Nanobody mutants against a Bacillota transcriptional antiterminator

The target is a transcriptional antiterminator from Bacillota, or possibly one domain of it.

Target sequence: MRPLSLELRLQLLQESGQISPEVAELTRWILKRVEERYGIAVTEENGAMFTTHLAVALQRLRSGEAIDQMLAEGLAEVKAYPEEWAFVNEVVAGEAGRRLGVTVPEAEIGFLAAHLITLVRPDGP

Starting nanobody: QLQLVESGGGLVQAGGSMRLSCAASRNISFDEVGWHRQAPGKQRELVAKIFGRLTGYADSVKGRFTISRDNTKNTVYLQMNSLKVEDTAVYYCAASDTYSADEYWGQGTQVTVSS

Backbone model:
Amino acid sequence: MRPLSLELRLQLLQESGQISPEVAELTRWILKRVEERYGIAVTEENGAMFTTHLAVALQRLRSGEAIDQMLAEGLAEVKAYPEEWAFVNEVVAGEAGRRLGVTVPEAEIGFLAAHLITLVRPDGP
Amino acid sequence: QLQLVESGGGLVQAGGSMRLSCAASRNISFDEVGWHRQAPGKQRELVAKIFGRLTGYADSVKGRFTISRDNTKNTVYLQMNSLKVEDTAVYYCAASDTYSADEYWGQGTQVTVSS
């Protein structure tokens, strides 16, 4: 079932215990930064995937359940989008360090950047 | 709706290999799919994830497990090599629906590694 808004989506994730209040707040902050950086509106229609995967990944990092990349081929494809790669490294990972005390490993950055690319490039990469 | 069915689990000796399969009821080539496991008395943990051509692994299985996908069969695999007693768990596959971002889970398959 699809929520009517990203705010409802985040509330449902938080109320179900899948993410903490701190992760929900950080996710909201990041969504605002995406809107500002790319000049777009991030809505349930275009942002459900990015929002959910971002929130769940941040929660997983708080629990010490990070994922690391073994093979580099997919990562090279994502790194070919330097703006999205930089945003995740500098904005997402930076703020996660400040608010949550976590380090975001490169594999997690790669997955988040792939979702961001999908969100901000609706005509495809 | 997405249905996921795991198979391939069972009993295996330490040092052995096993391949788990996650058959999906529709094309999942654009979904993010992960393998999770839950050992007795432990919290469920993500062990491997695939999205597009990206793959990632938990430190505890890195170098021993490989996630892969056959899109012609709507199936994601987990190849588990050099199995340890500590890998004993129920293994679940989970996928995020591309449009709704809802998460779907299989029923789980037991993997038991004996010494």

All structures and effects described here are computed predictions, and none has been measured.

The first mutant, G56I/Y57T in CDR2 (numbering runs sequentially along each chain), is predicted to diminish binding sharply. In the starting nanobody, G56 lies lightly against target I67, Q69 and F111, while the backbone of Y57 hydrogen-bonds to that of target D68. The mutant cannot be placed reliably on the target, and the pair does not reveal which mutation is responsible. The starting design remains the baseline.

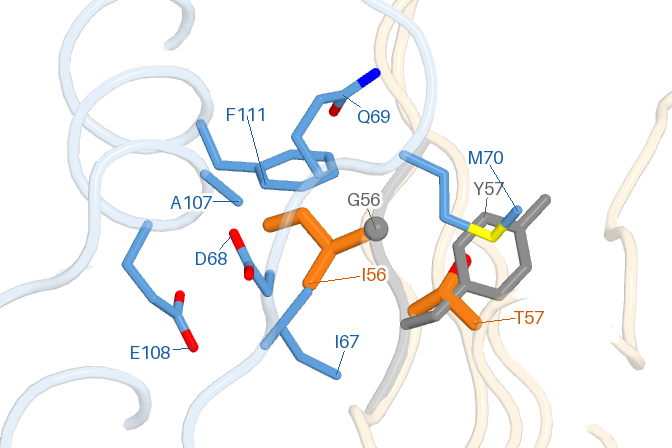
G56I/Y57T is overlaid on the baseline pose near target I67, D68, Q69 and F111, with old side chains gray, new ones orange and target residues blue. The close-ups each come from a single predicted structure, whose polar contacts are dashed; only those that persist from model to model count as bonds in the text.

With G56N alone, the modelled interface deteriorates severely, again leaving no dependable binding position. Replacing the glycine is therefore enough to do the damage. It probably lets the nanobody backbone approach target I67, Q69 and F111 more closely than a side chain would allow.

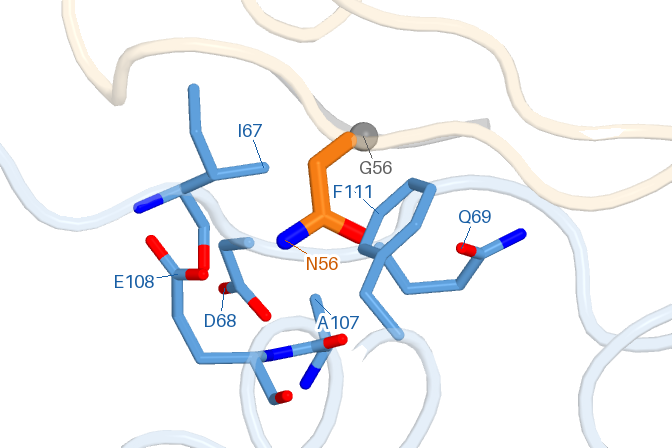
G56N is overlaid on the baseline pose beside target I67, Q69 and F111.

A101G, in CDR3, leaves predicted binding about the same. The alanine rests against target A48 and M49, which glycine only grazes. Elsewhere, nanobody S96 settles against target H53 and nanobody D102 gains a salt bridge to target R9, perhaps offsetting the lost methyl group. The baseline keeps alanine.

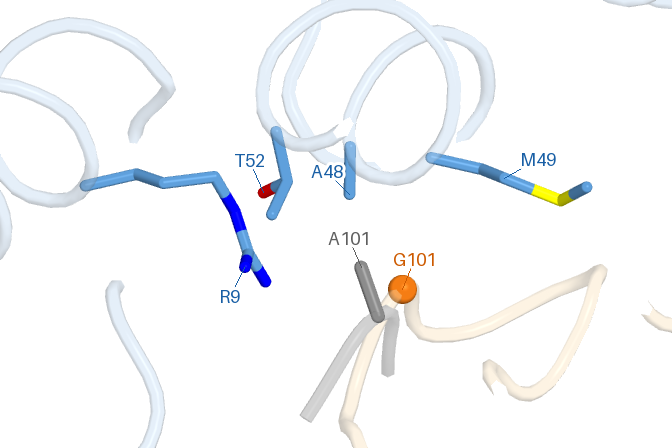
A101G is shown with target R9, A48, M49 and T52.

G56S/A101G is predicted to diminish binding greatly, and no credible complex emerges. Since A101G alone is tolerated, suspicion falls on G56S. Even a side chain as small as serine appears to be too much at this position.

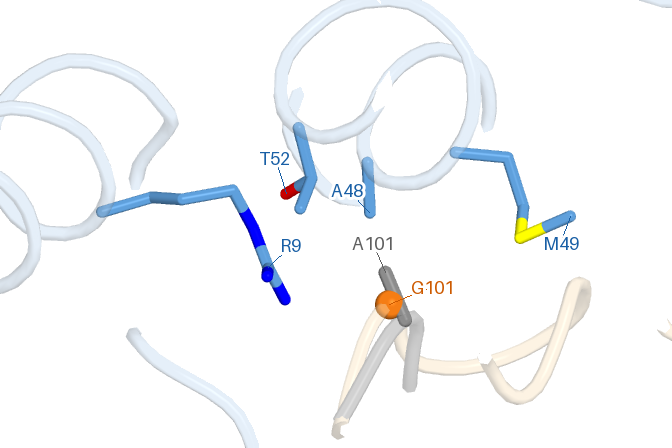
The A101G mutation of this pair is overlaid on the baseline pose near target R9, A48, M49 and T52.

The modelled interface improves with Y57F/Y99T. F57 keeps the backbone hydrogen bond to target D68 and adds one to the backbone of Q69 in the same target loop. In CDR3, Y99 only brushes target R2 and A48, and the smaller T99 is similarly peripheral, near target L4. Either mutation could supply the gain, and both enter the baseline.

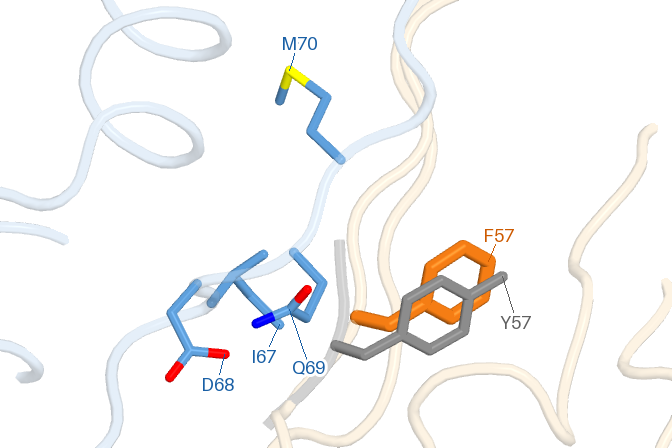
Y57F is shown beside target I67, D68, Q69 and M70.

F51L makes little difference to predicted binding on this baseline. Leucine preserves the phenylalanine's packing with target F111 and H115 but gives up that with A114, while nanobody F57 comes to rest on target Q69. An aliphatic side chain seems able to stand in for the ring, but with no clear gain the mutation is set aside.

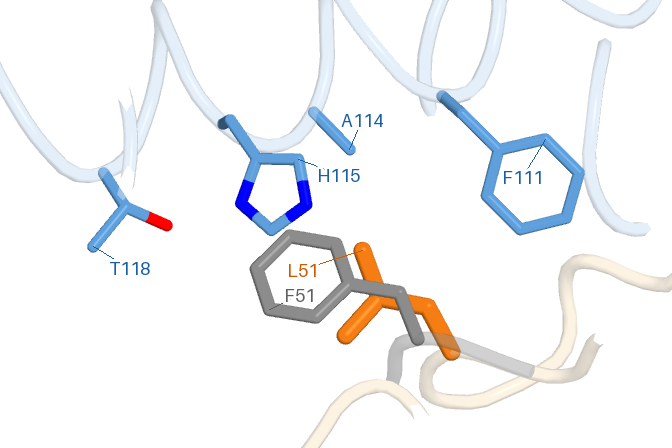
F51L is shown with target F111, A114, H115 and T118.

For T55S/G56T, the prediction is a steep loss of binding. The baseline has a backbone hydrogen bond between nanobody T55 and target L71, with G56 skimming the neighboring surface, whereas the mutant's placement is too uncertain to assign contacts. The branched threonine at 56 is the likelier cause, given the other replacements of that glycine.

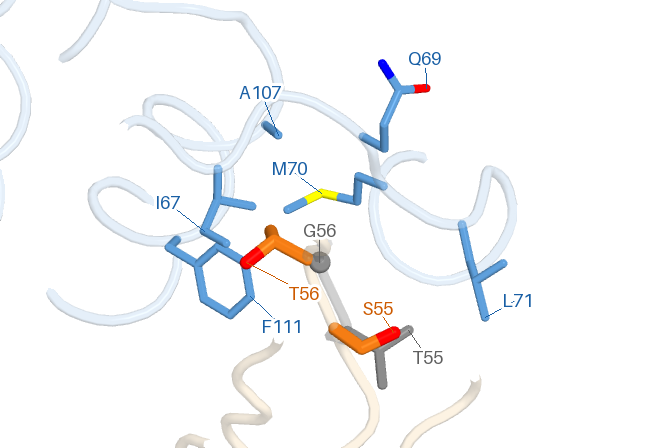
T55S/G56T is overlaid on the baseline pose near target I67, Q69, M70, L71 and F111.

E32H, in CDR1, makes the modelled interface deteriorate drastically. The glutamate hydrogen-bonds to target H53 and H115 and lies against the H53 ring, but with histidine no trustworthy arrangement is found. A carboxylate is well suited to accepting hydrogen bonds from neighboring histidines, and another imidazole presumably offers neither the shape nor the charge for that role.

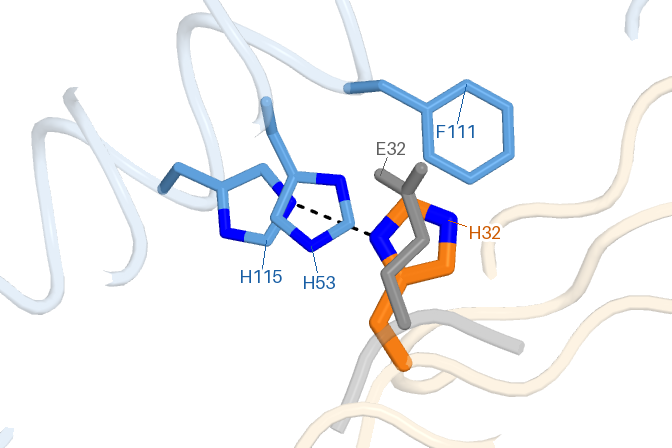
E32H is shown with target H53, F111 and H115.

T99W is predicted to diminish binding. Where threonine scarcely reaches target L4, tryptophan lies against target R2 and forms a backbone hydrogen bond with it. Nanobody A101 and E103 also gain backbone hydrogen bonds to target Q18. These added contacts do not explain the decline, and T99 stays.

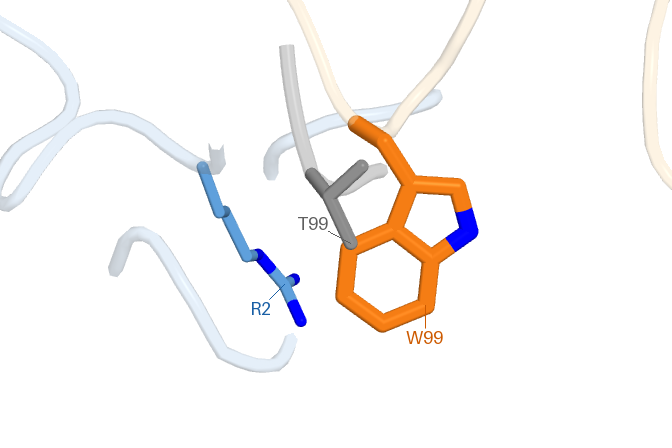
T99W is shown next to target R2.

Predicted binding falls heavily with K49V/F51S, which has no well-defined position on the target. In the baseline, K49 forms a salt bridge with target E108 and lays its chain against I67 and F111, despite the like charge of target R60 nearby. Nanobody F51 covers target F111, A114 and H115. Shortening both side chains probably costs a charge pair and much nonpolar packing, although their shares cannot be separated.

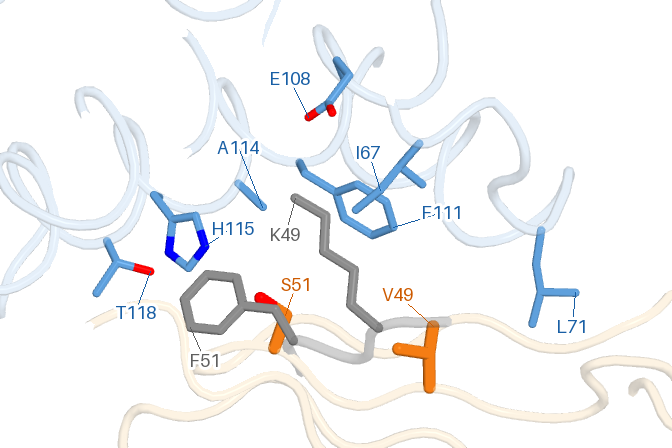
K49V/F51S is shown with target I67, E108, F111, A114 and H115.

E103F, in CDR3, is predicted to boost binding greatly. The glutamate has no stable partner, whereas phenylalanine lies against T52, H53 and V56 on a target helix. Covering this surface with a nonpolar ring plausibly accounts for the gain, which comes despite the loss of a backbone hydrogen bond between nanobody D59 and target D68. F103 joins the baseline.

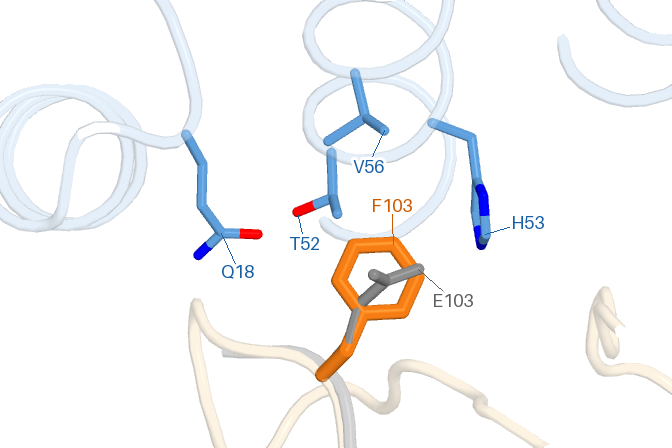
E103F is shown with target Q18, T52, H53 and V56.

With F51W/F57K, the modelled interface deteriorates badly. W51 keeps the contacts with target F111, A114 and H115 and extends to M49 and T118, while K57 holds the backbone bond to target Q69 but loses that to D68. Nanobody T98 gains packing with target M49, and nanobody D102 loses its hydrogen bond to target Q18. Crowding by the indole, poorer backbone pairing or both could be responsible.

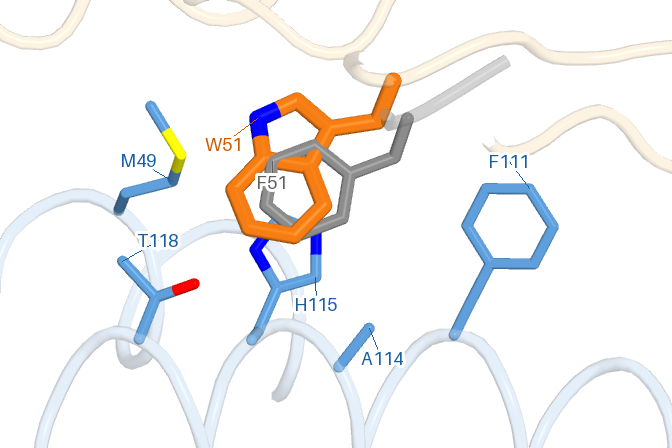
F51W is shown among target M49, F111, A114, H115 and T118.

The modelled interface is essentially unchanged by T98S. Both residues hydrogen-bond to target R9 through the backbone, an interaction that should not need the threonine's methyl group. The baseline retains T98.

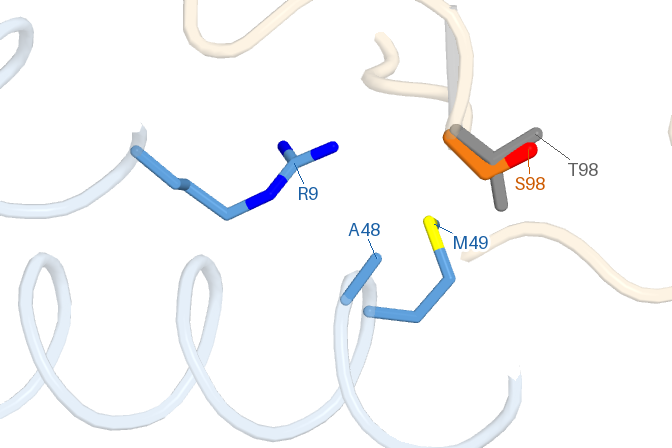
T98S is shown near target R9, A48 and M49.

F51L, now made in the baseline containing F103, is predicted to boost binding. As before, leucine stays against target F111 and H115 and gives up A114. This time nanobody S96 gains packing with target M49, while nanobody T98 loses its backbone bond to target R9. The leucine's own contacts do not explain the different outcome, which suggests that its value depends on the rest of the interface. L51 is carried forward.

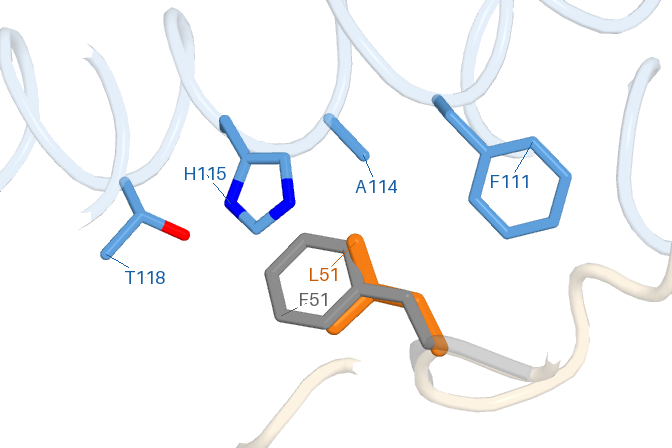
F51L is shown beside target F111, A114, H115 and T118.

Restoring tyrosine with F57Y has no appreciable effect on predicted binding. Either residue rests on target Q69 and pairs with the backbone of target D68 and Q69, so the hydroxyl seems unimportant. This hints that Y99T contributes to the earlier gain from Y57F/Y99T, though the background has since changed. F57 stays.

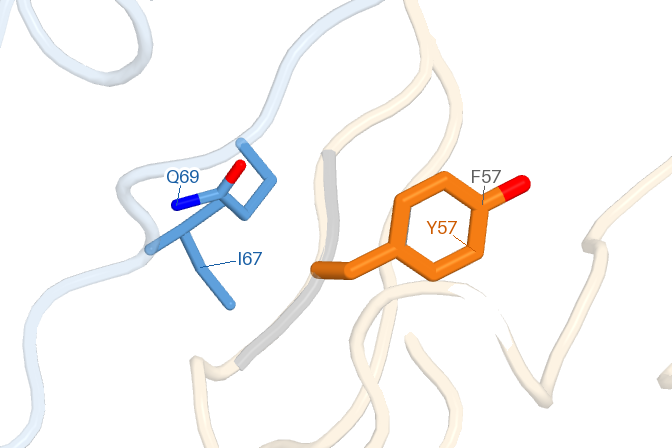
F57Y is shown with target I67 and Q69.

S96M/D97M causes the modelled interface to deteriorate. S96 contacts target M49, and methionine spreads further, onto A48, T52 and H53. At nanobody position 97, a glancing approach to target R9 and M49 shrinks to one with R9 alone. M96 may compete with nanobody F103 for the same surface, or removing the aspartate may unsettle CDR3, but the contacts establish neither. The pair is dropped.

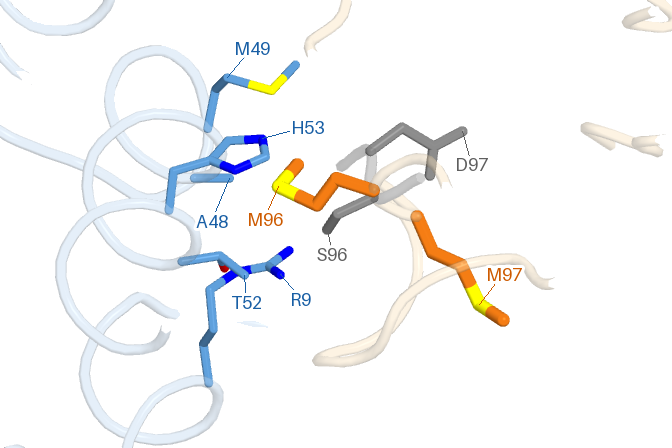
S96M/D97M is shown with target R9, A48, M49, T52 and H53.

Predicted binding holds steady with T55L. In this baseline the threonine makes only faint contact with target Q69, M70, L71 and F111. Leucine sits more firmly against L71, but that nonpolar contact brings no evident benefit, and the mutation is not kept.

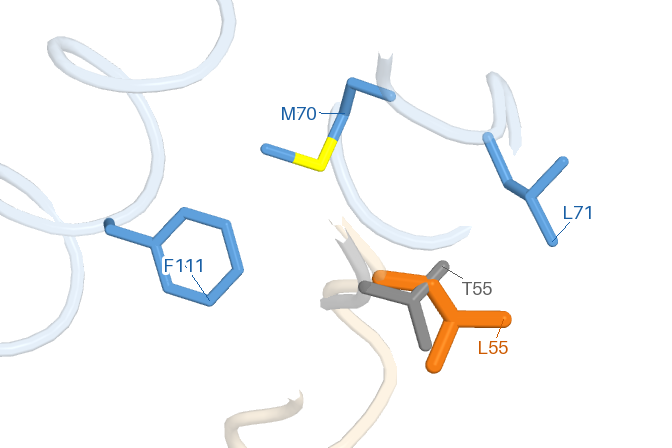
T55L is shown near target M70, L71 and F111.

E32Q is predicted to diminish binding severely. Glutamine nevertheless keeps the hydrogen bonds to target H53 and H115 and the packing with H53. Elsewhere, nanobody S96 gains a hydrogen bond to target H53, and nanobody A101 loses its packing with target R9. Because the local contacts persist, the likeliest explanation is the missing negative charge, which E32H also removes. E32 is retained.

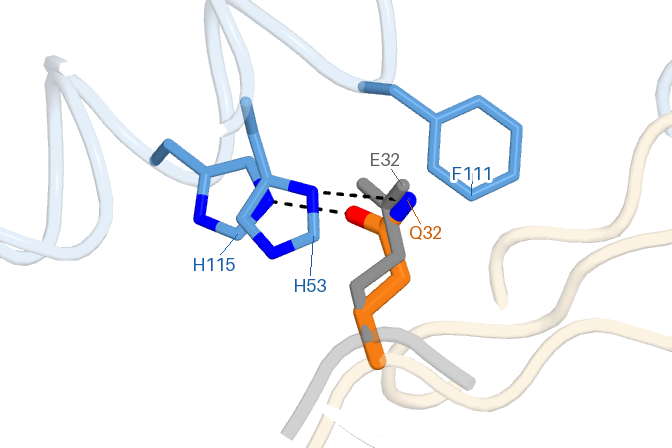
E32Q is shown with target H53, F111 and H115.

T55S neither improves nor harms the modelled interface noticeably, so the baseline stands. Serine makes the same light contacts as threonine with target Q69, M70, L71 and F111. Its tolerance here supports the inference that G56T is the damaging half of T55S/G56T.

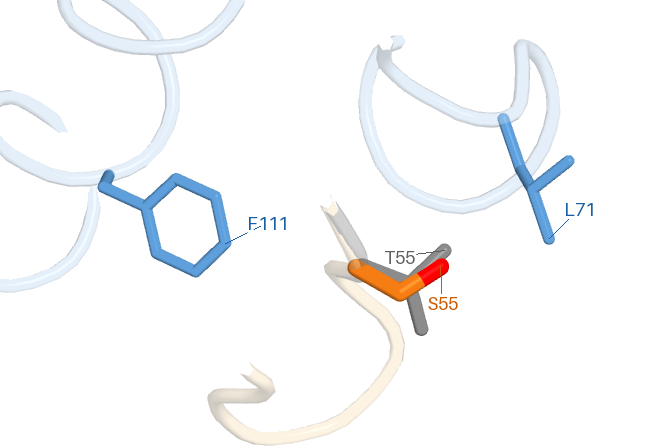
T55S is shown beside target L71 and F111.

The best design of the series carries F51L/Y57F/Y99T/E103F. Its interface is modelled with confidence, and it is predicted to bind far better than the starting nanobody.

Final sequence: QLQLVESGGGLVQAGGSMRLSCAASRNISFDEVGWHRQAPGKQRELVAKILGRLTGFADSVKGRFTISRDNTKNTVYLQMNSLKVEDTAVYYCAASDTTSADFYWGQGTQVTVSS

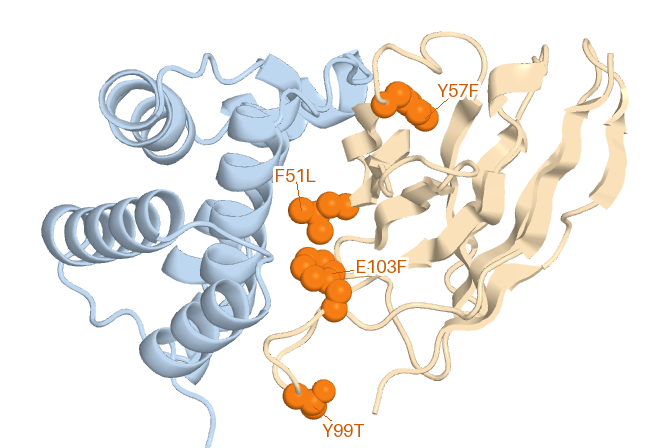
The whole complex is shown with the target pale blue, the nanobody pale orange and the side chains of F51L/Y57F/Y99T/E103F as orange spheres.

Against this target, the predictions favor a negatively charged glutamate at nanobody position 32, facing target H53 and H115, and a hydrophobic ring at 103, covering target T52, H53 and V56. In CDR2 they favor a moderately sized nonpolar residue at 51 against target F111 and H115, with leucine preferred once F103 is present. Glycine is favored at 56, beside a phenylalanine or tyrosine at 57 whose backbone pairs with target D68 and Q69. The best model also has salt bridges from nanobody K49 to target E108 and from nanobody R53 to target E73 and E77, and it sets nanobody L54 against target M70, G74, V78 and F111, although none of these positions is varied alone.

Nanobody positions 55, 98 and 101 tolerate the single substitutions tried, and threonine fares better than tryptophan at 99. The predictions argue most clearly against adding a side chain at 56 or removing the charge at 32. They also disfavor the pairs K49V/F51S, F51W/F57K and S96M/D97M, and they give no reason to choose a larger side chain merely because it touches more of the target.